A phenylalanine lies amid the leucines, isoleucines and charged side chains of a mostly helical site on the target, an HTH arsR-type domain-containing protein from Desulfitibacter. The binder is a helical minibinder of 94 residues. All structures and outcomes here are computer predictions of binding, not measurements.

Target sequence: MNDLSRIKELEQVFKALSDVTRLKIVEMVSEKEMCVYDIFQKLNISQPAVSHHLKILKQAGLIVGRKKGKWVLYSINDNKRDFLKLIEWYQDNQELKTLSS

Starting binder sequence: SEELKLAIMIIAALLFALKYGIPGAHDALYAAFQALSRGDLEATERYVERAIRIARRLDEEARRGGYSERAKRVIRTLLNSLREIRREVRRMRQ

This is the structural model for those sequences.
Amino acid sequence: MNDLSRIKELEQVFKALSDVTRLKIVEMVSEKEMCVYDIFQKLNISQPAVSHHLKILKQAGLIVGRKKGKWVLYSINDNKRDFLKLIEWYQDNQELKTLSS
Amino acid sequence: SEELKLAIMIIAALLFALKYGIPGAHDALYAAFQALSRGDLEATERYVERAIRIARRLDEEARRGGYSERAKRVIRTLLNSLREIRREVRRMRQ
């Protein structure tokens, strides 16, 4: 698989991250597993809207669900963790460069 | 993989602009990403240049006053990131 194919696959991941609410959700579930109710309590949107955002993130492969009783606990897909850390690293590096100039 | 590195740099700048609510530049950066995804480095550079013009205009507005120090730093960070992206695209086109 060449780099252009990988870049096209990344477009779907980027689309899933191109929403302020979905960015917040990814940040929240990066810290710990959360069910839809936990996420809903921290956001000012409806519970069906939270479920819709979680579906988009799951379909893009950014989060995974794990059943615990009647609940599904969401967390970052480990296959995407290094990618998300690399994005954060580029952002932090640019901020550090700006401060030192 | 130079193209993949560049794609990640563009994504990082896009998500940074979205996170901080910086107007205008995200459309140009998304267009740059789409051009890159089809292998069109000429178009990629054109869209990055458009994003730079937008960020430079915001930087000039911020220097004239009314912006917090944090906002000025966020705008400057975006502009510097875009200039680094432009350098990479130009290098790849040589």

At the outset, the binder's helix 1 lies against target Phe14, Ile87 and Tyr90. Helix 2 meets target Ile7, Leu10 and Glu11, and helix 4 reaches target Gln94 through Leu99. Each variant mutates the working design, the best binder so far, and is compared with it.

## Lysine at position 8

Ile8Lys is computed to be unfavorable. The original isoleucine, in helix 1, rests against target Leu86, Ile87 and Tyr90, whereas lysine keeps only Leu86. Contacts shift elsewhere too, including the loss of binder Glu84's hydrogen bond to target Gln94. A charged tip is probably a poor match for this hydrophobic patch, and isoleucine stays.

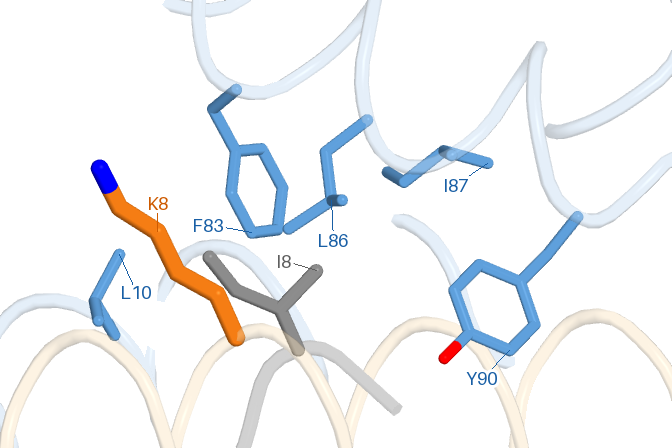
Ile8Lys near target Leu86, Ile87 and Tyr90, with the old side chain in gray, the new one in orange and target residues in blue. In every panel, a dashed line is a polar contact in that particular model; the text goes by what most predictions agree on, which may be fewer bonds.

## Leucine at position 8

Ile8Leu is computed to be neutral. Leucine keeps the contact with target Tyr90 and exchanges Leu86 and Ile87 for Phe83. Taken with the lysine result, this suggests that hydrophobic character matters more here than exact branching. The working design is unchanged.

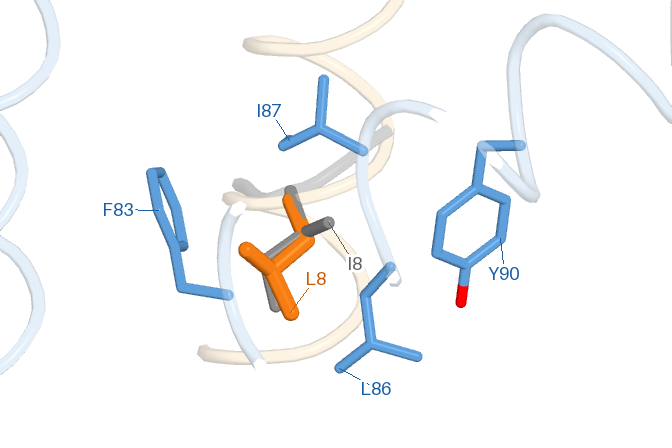
Ile8Leu with target Phe83, Leu86, Ile87 and Tyr90.

## Positions 4, 5 and 9

Together, Leu4Glu/Lys5Glu/Met9Arg is computed to be unfavorable. In helix 1, Glu4 forms a salt bridge with target Arg6, which leucine only grazed. Glu5 finds no lasting partner, and Arg9 gives up methionine's packing against target Tyr90. Binder Ile11 also loses target Ile87. The lost hydrophobic contact may outweigh the new ion pair, but no single mutation can be blamed. The set is dropped.

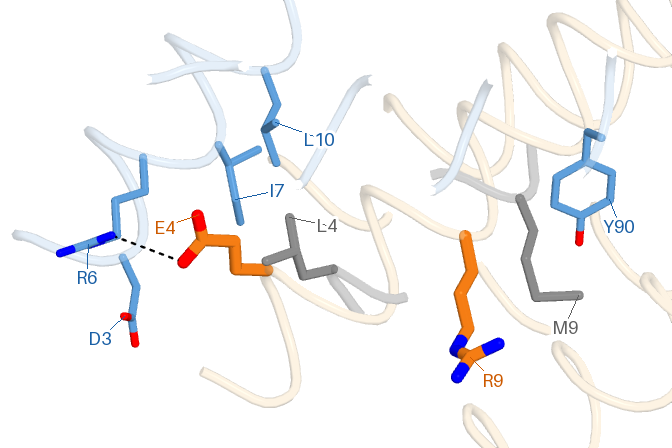
Leu4Glu and Met9Arg with target Asp3, Arg6, Ile7, Leu10 and Tyr90.

## Serine at position 5

Lys5Ser is computed to make no real difference. Lysine only brushes target Tyr90, and the shorter serine makes no persistent contact, so there seems to be little to lose. Lysine remains.

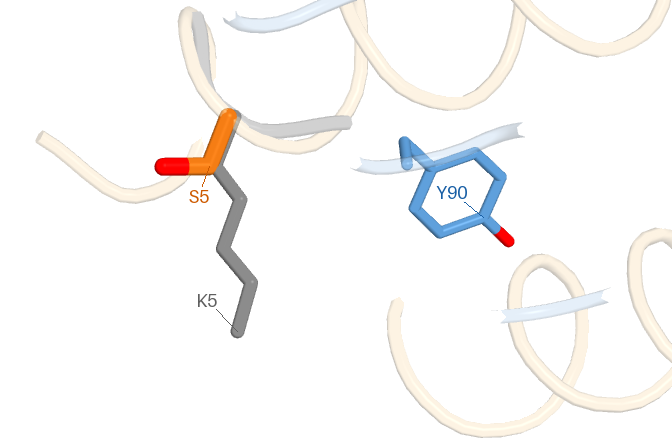
Lys5Ser beside target Tyr90.

## Lysine at position 2

The charge reversal Glu2Lys is computed to be neutral. Neither side chain engages the target from this spot at the start of helix 1. A hydrogen bond appears elsewhere, between binder Ser81 and target Gln94, without appreciable benefit. The mutation is not kept.

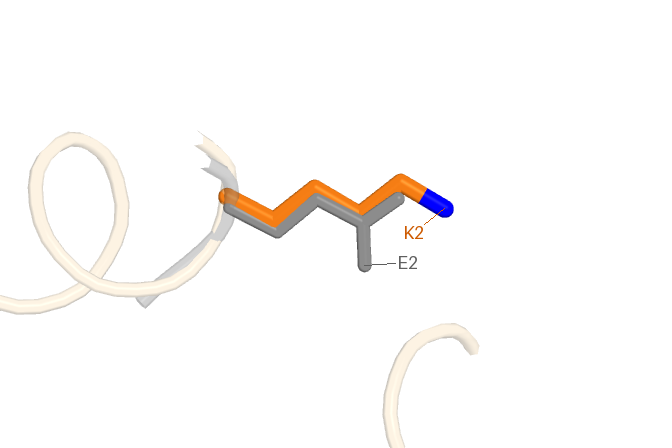
Glu2Lys, with no target residue close enough to be drawn.

## Positions 9, 12 and 80

Met9Ser/Ala12Val/Asn80Glu is computed to be strongly unfavorable and is discarded. The variant cannot be placed reliably on the target, so only the old contacts offer clues. Binder Met9 leans on target Tyr90, while Ala12 sits against Ile87 and makes a backbone hydrogen bond to Gln91. Binder Asn80, in helix 4, just skims target Gln94. Serine may remove useful packing and valine may crowd a close approach, but their effects are not separated.

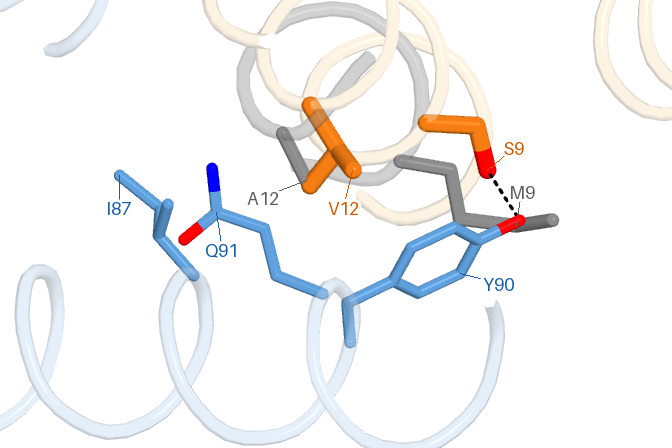
Ala12Val and Met9Ser with target Ile87, Tyr90 and Gln91.

## Aspartate at position 15

Leu15Asp is computed to be highly unfavorable. The leucine projects from helix 1 into a hydrophobic cluster of target Phe14, Leu17, Leu23 and Ile87. With aspartate, no dependable binding arrangement emerges. Burying a short carboxylate there would likely strip away its water without offering a polar partner. Leucine is retained.

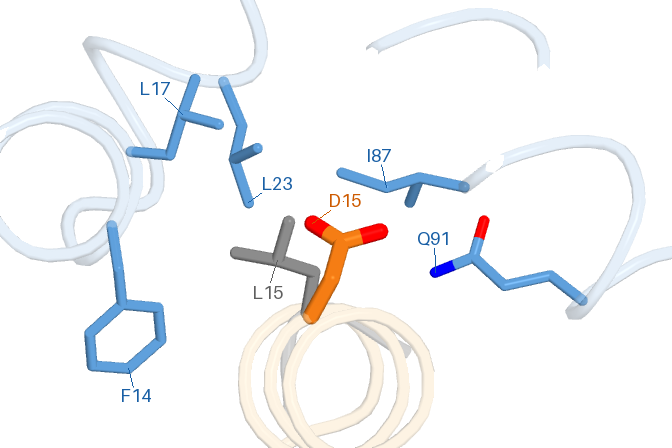
Leu15Asp laid onto the earlier design's pose, with target Phe14, Leu17, Leu23 and Ile87.

## Phenylalanine at position 11

Ile11Phe is computed to be unfavorable. Isoleucine, midway along helix 1, touches target Phe14 and Ile87. The ring keeps these and also reaches Val13, Leu17 and Phe83. The wider contact does not help, perhaps because the extra bulk keeps the helix from seating comfortably. The working design stands.

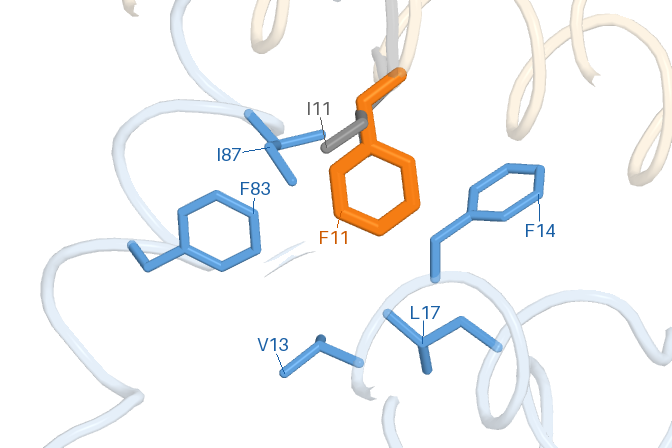
Ile11Phe among target Val13, Phe14, Leu17, Phe83 and Ile87.

## Tyrosine at position 84

Glu84Tyr is computed to be unfavorable. From helix 4, the glutamate hydrogen-bonds to target Gln94 and forms a salt bridge with Lys97, while tyrosine holds no stable contact. An uncharged ring cannot replace the ion pair, which plausibly explains the result. Glutamate stays.

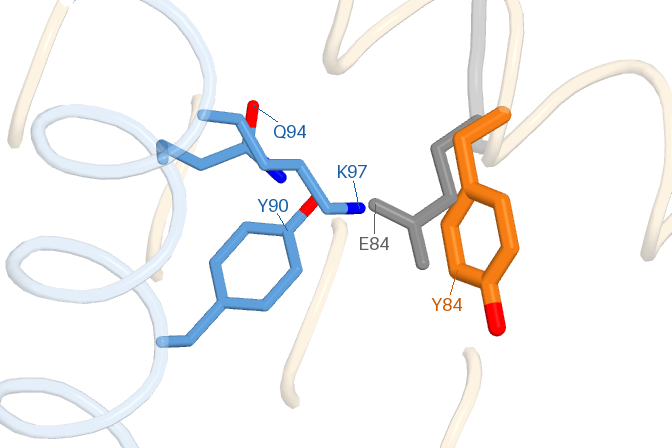
Glu84Tyr with target Tyr90, Gln94 and Lys97.

## Tryptophan at position 37

Ser37Trp is computed to be strongly unfavorable and is set aside. This helix 2 serine lightly touches target Leu4, Ile7 and Lys8, and the tryptophan variant has no trustworthy placement. Light contact need not mean spare room: the indole may be too large for the gap.

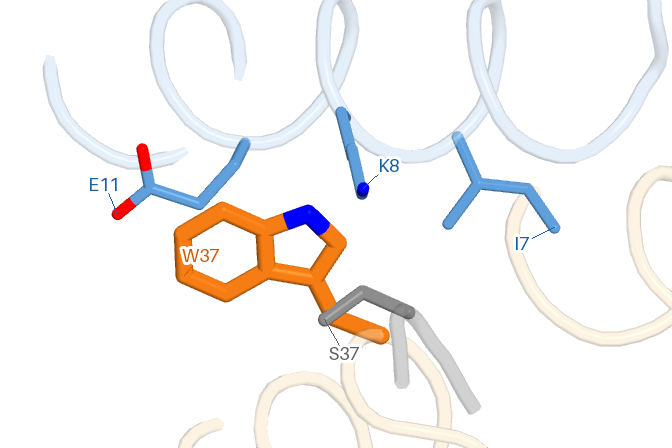
Ser37Trp beside target Ile7, Lys8 and Glu11.

## Glycine at position 11

Ile11Gly is computed to be strongly favorable and enters the working design. Where isoleucine pressed on target Phe14 and Ile87, glycine only grazes Phe14. Elsewhere, binder Ile8 gains target Phe83, binder His26 hydrogen-bonds to target Ser18, and binder Tyr30 meets target Lys15. Binder Leu14 loses target Phe14, binder Leu15 loses Ile87, and Tyr30 gives up its hydrogen bond to target Glu11.

Glycine usually costs helix stability and adds no side-chain packing. Since phenylalanine here is unfavorable, a reasonable inference is that space is tight and removing the side chain lets the surrounding surfaces settle together.

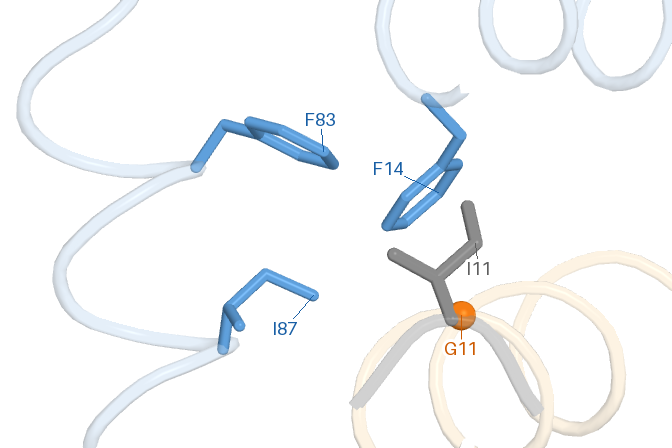
Ile11Gly with target Phe14, Phe83 and Ile87.

## Arginine at position 15

Leu15Arg is computed to be very unfavorable. Leucine now nestles against target Phe14, Leu17 and Leu23, and replacing it leaves the complex without a reliable arrangement. Both signs of charge fare badly here, which points to the cost of burying a charge in this cluster. Leucine stays.

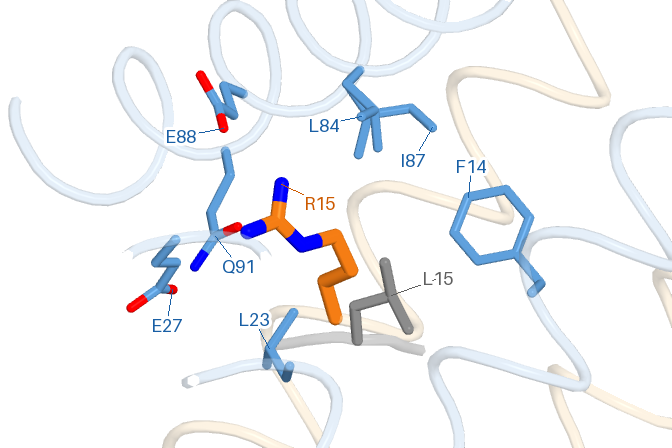
Leu15Arg with target Phe14, Leu23, Glu27, Ile87 and Glu88.

## Aspartate at position 37

Ser37Asp is computed to be unfavorable. In the working design, serine lies against target Ile7 and Lys8 and hydrogen-bonds to Glu11. Aspartate keeps the packing but bonds to the backbone of Lys8 instead. Binder Gln34 also loses its bond to target Glu11, although binder Tyr30 regains one. A larger, acidic side chain probably sits poorly beside that glutamate, and serine is kept.

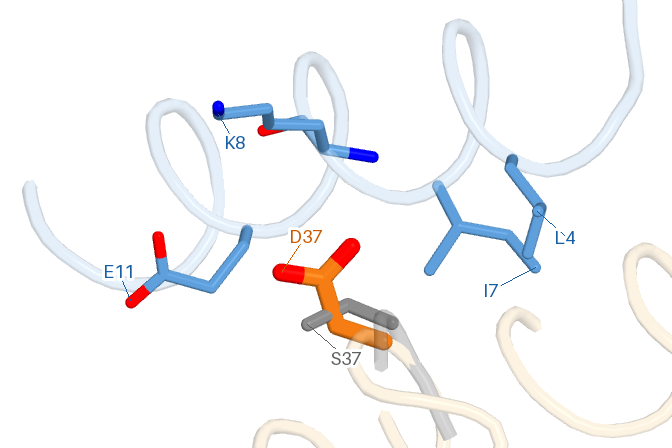
Ser37Asp with target Leu4, Ile7, Lys8 and Glu11.

## Positions 34, 36 and 39

Gln34His/Leu36Tyr/Gly39His is computed to be neutral overall. In helix 2, His34 preserves glutamine's hydrogen bond to target Glu11 and adds packing, while Tyr36 firms up a faint contact with target Ile7. In the following loop, His39 settles against target Leu4. Binder Ser37, however, loses its packing on target Ile7 and Lys8. The gains and losses may cancel, and the set is not adopted.

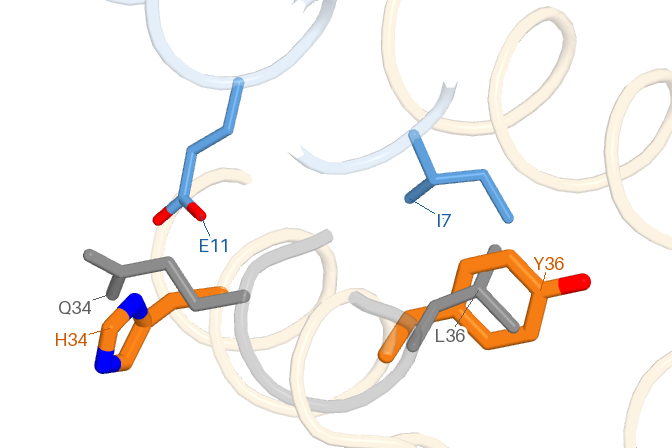
Gln34His and Leu36Tyr with target Ile7 and Glu11.

## Tyrosine at position 33

Phe33Tyr is computed to be favorable and is carried forward. This helix 2 ring lies against target Ile7, Leu10, Glu11 and Phe14. Tyrosine preserves all of that and adds a hydrogen bond to the backbone of Ile7. Binder Ser37 loses its contact with Ile7 and its bond to Glu11. The gain probably comes from a hydroxyl that finds a partner without disturbing the ring's fit.

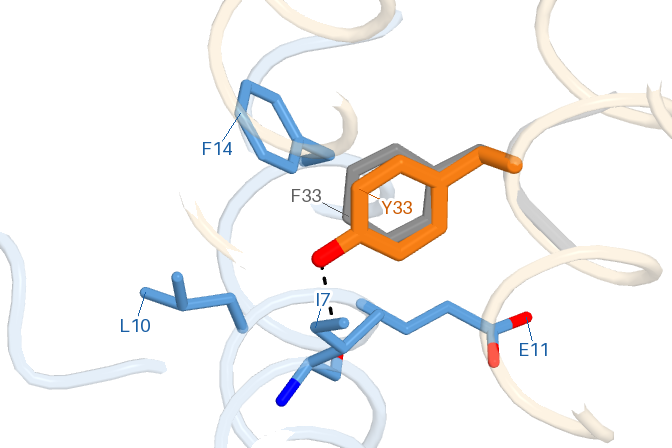
Phe33Tyr against target Ile7, Leu10, Glu11 and Phe14.

## Phenylalanine at position 30

Tyr30Phe is computed to leave binding essentially unchanged. In the current working design, this helix 2 tyrosine hydrogen-bonds to target Glu11 and touches Lys15. Phenylalanine forfeits the bond but packs against Glu11, Phe14 and Lys15. The hydroxyl appears dispensable here, perhaps because ring contact compensates. Tyrosine remains.

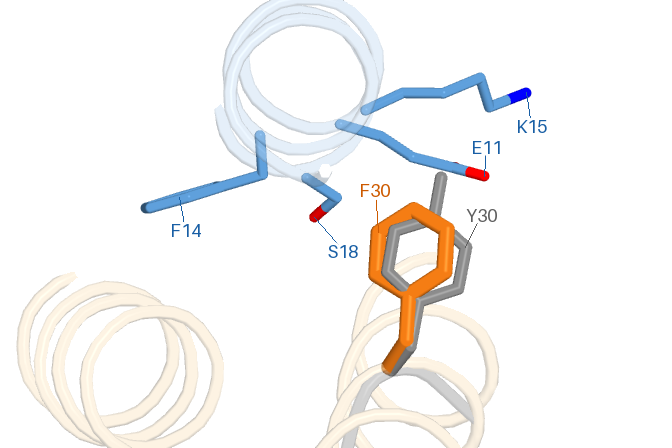
Tyr30Phe with target Glu11, Phe14, Lys15 and Ser18.

## Positions 3, 16 and 37

Glu3Arg/Phe16His/Ser37Arg is computed to be strongly unfavorable. Arg3 removes a like-charge pairing with target Asp3 and touches target Leu4, and Arg37 forms a salt bridge with target Glu11 while packing on Ile7 and Lys8. In helix 1, however, His16 largely gives up phenylalanine's contact with target Gln91 and Glu95, and binder Ile8 loses target Phe83. Crowding at position 37 would fit the earlier results, though no mutation is isolated. Better charge pairing on paper does not save the set, which is dropped.

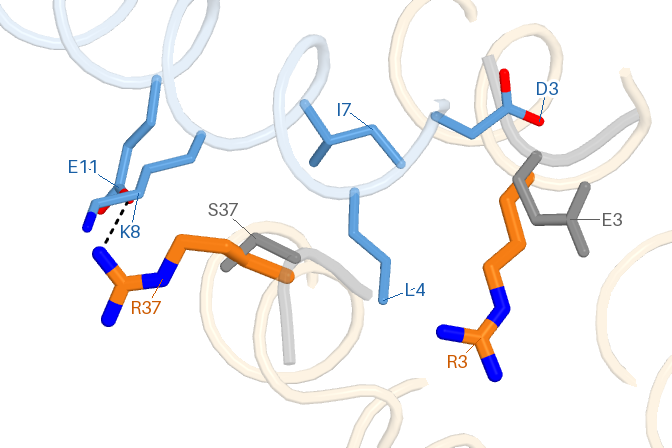
Ser37Arg and Glu3Arg with target Asp3, Leu4, Ile7, Lys8 and Glu11.

## Phenylalanine at position 15

Leu15Phe is computed to be strongly unfavorable. The ring keeps leucine's contacts with target Phe14 and Leu17 and adds Ile87. Yet along the same helix, binder Ile8 loses target Phe83 and Tyr90, and binder Phe16 loses target Gln91, despite some gains elsewhere. The ring may push the helix out of position, implying that this spot needs the right shape as well as hydrophobicity. Leucine is retained.

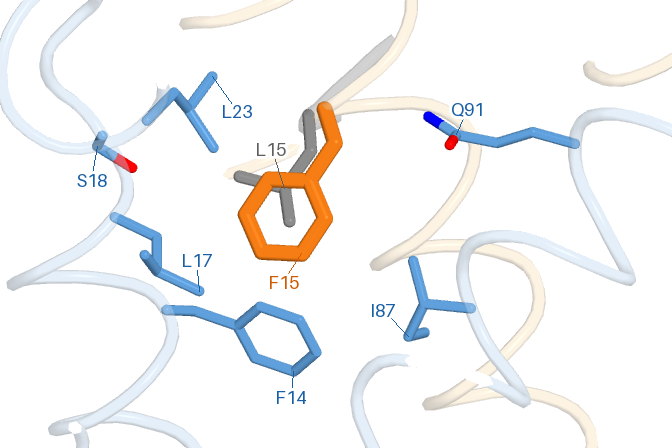
Leu15Phe with target Phe14, Leu17, Leu23 and Ile87.

## Positions 5, 16 and 20

Lys5Glu/Phe16Tyr/Tyr20His is computed to be favorable, and these helix 1 mutations all join the working design. Glu5 hydrogen-bonds to target Tyr90, which lysine only brushed. Tyr16 keeps the ring against target Gln91 and Glu95 and adds a hydrogen bond to Glu95. Neither residue at position 20 engages the target steadily. The new bonds are plausible contributors, but the credit cannot be divided, and Lys5Glu also appears in an unfavorable variant where it has no partner.

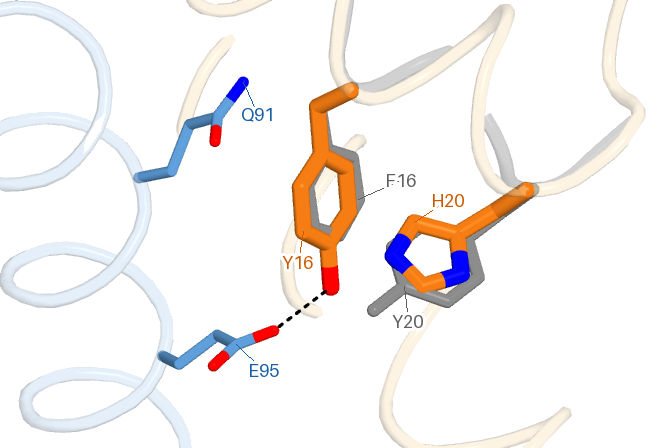
Phe16Tyr and Tyr20His with target Gln91 and Glu95.

## What the target wants

The best design carries Lys5Glu/Ile11Gly/Phe16Tyr/Tyr20His/Phe33Tyr. Its predicted binding is far better than that of the starting binder, and its interface is modelled with confidence.

Final binder sequence: SEELELAIMIGAALLYALKHGIPGAHDALYAAYQALSRGDLEATERYVERAIRIARRLDEEARRGGYSERAKRVIRTLLNSLREIRREVRRMRQ

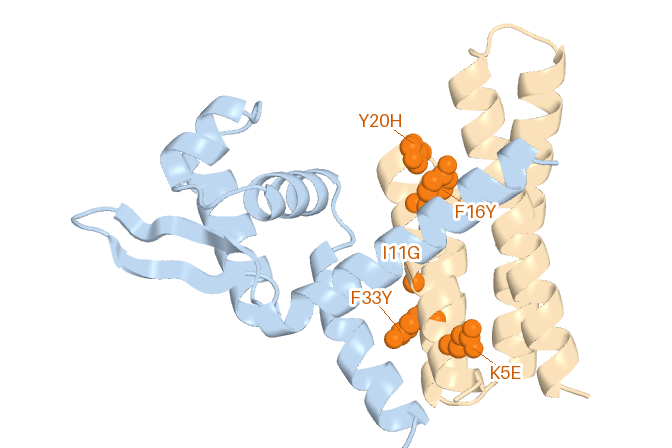
The final complex, with the target in pale blue, the binder in pale orange and side chains that differ from the start as orange spheres.

The predictions favor a hydrophobic helix 1 with carefully limited bulk. Binder position 15 prefers leucine against target Phe14 and Leu17 over the charged and aromatic alternatives tried. Position 11 does best as glycine, and position 8 takes isoleucine or leucine beside target Phe83 and Tyr90. Binder Met9 and Ala12 cover target Tyr90 and Ile87 and are reasonable to keep, although neither is mutated alone.

Around this core, the predictions favor polar groups that preserve the existing fit. Binder Tyr33 combines ring packing with a bond to the target Ile7 backbone, and binder Glu84 pairs with target Gln94 and Lys97. Position 30 accepts tyrosine or phenylalanine, while position 37 does best as a small serine. Binder Glu5 and Tyr16 are supported only as part of a set with His20.

The changes to avoid, by these predictions, are charge in the hydrophobic patches at binder positions 8 and 15, added bulk at 11, 15 or 37, an acid at 37, and loss of the glutamate at 84. An extra contact or salt bridge is a poor guide when the rest of the interface has to shift to make room for it.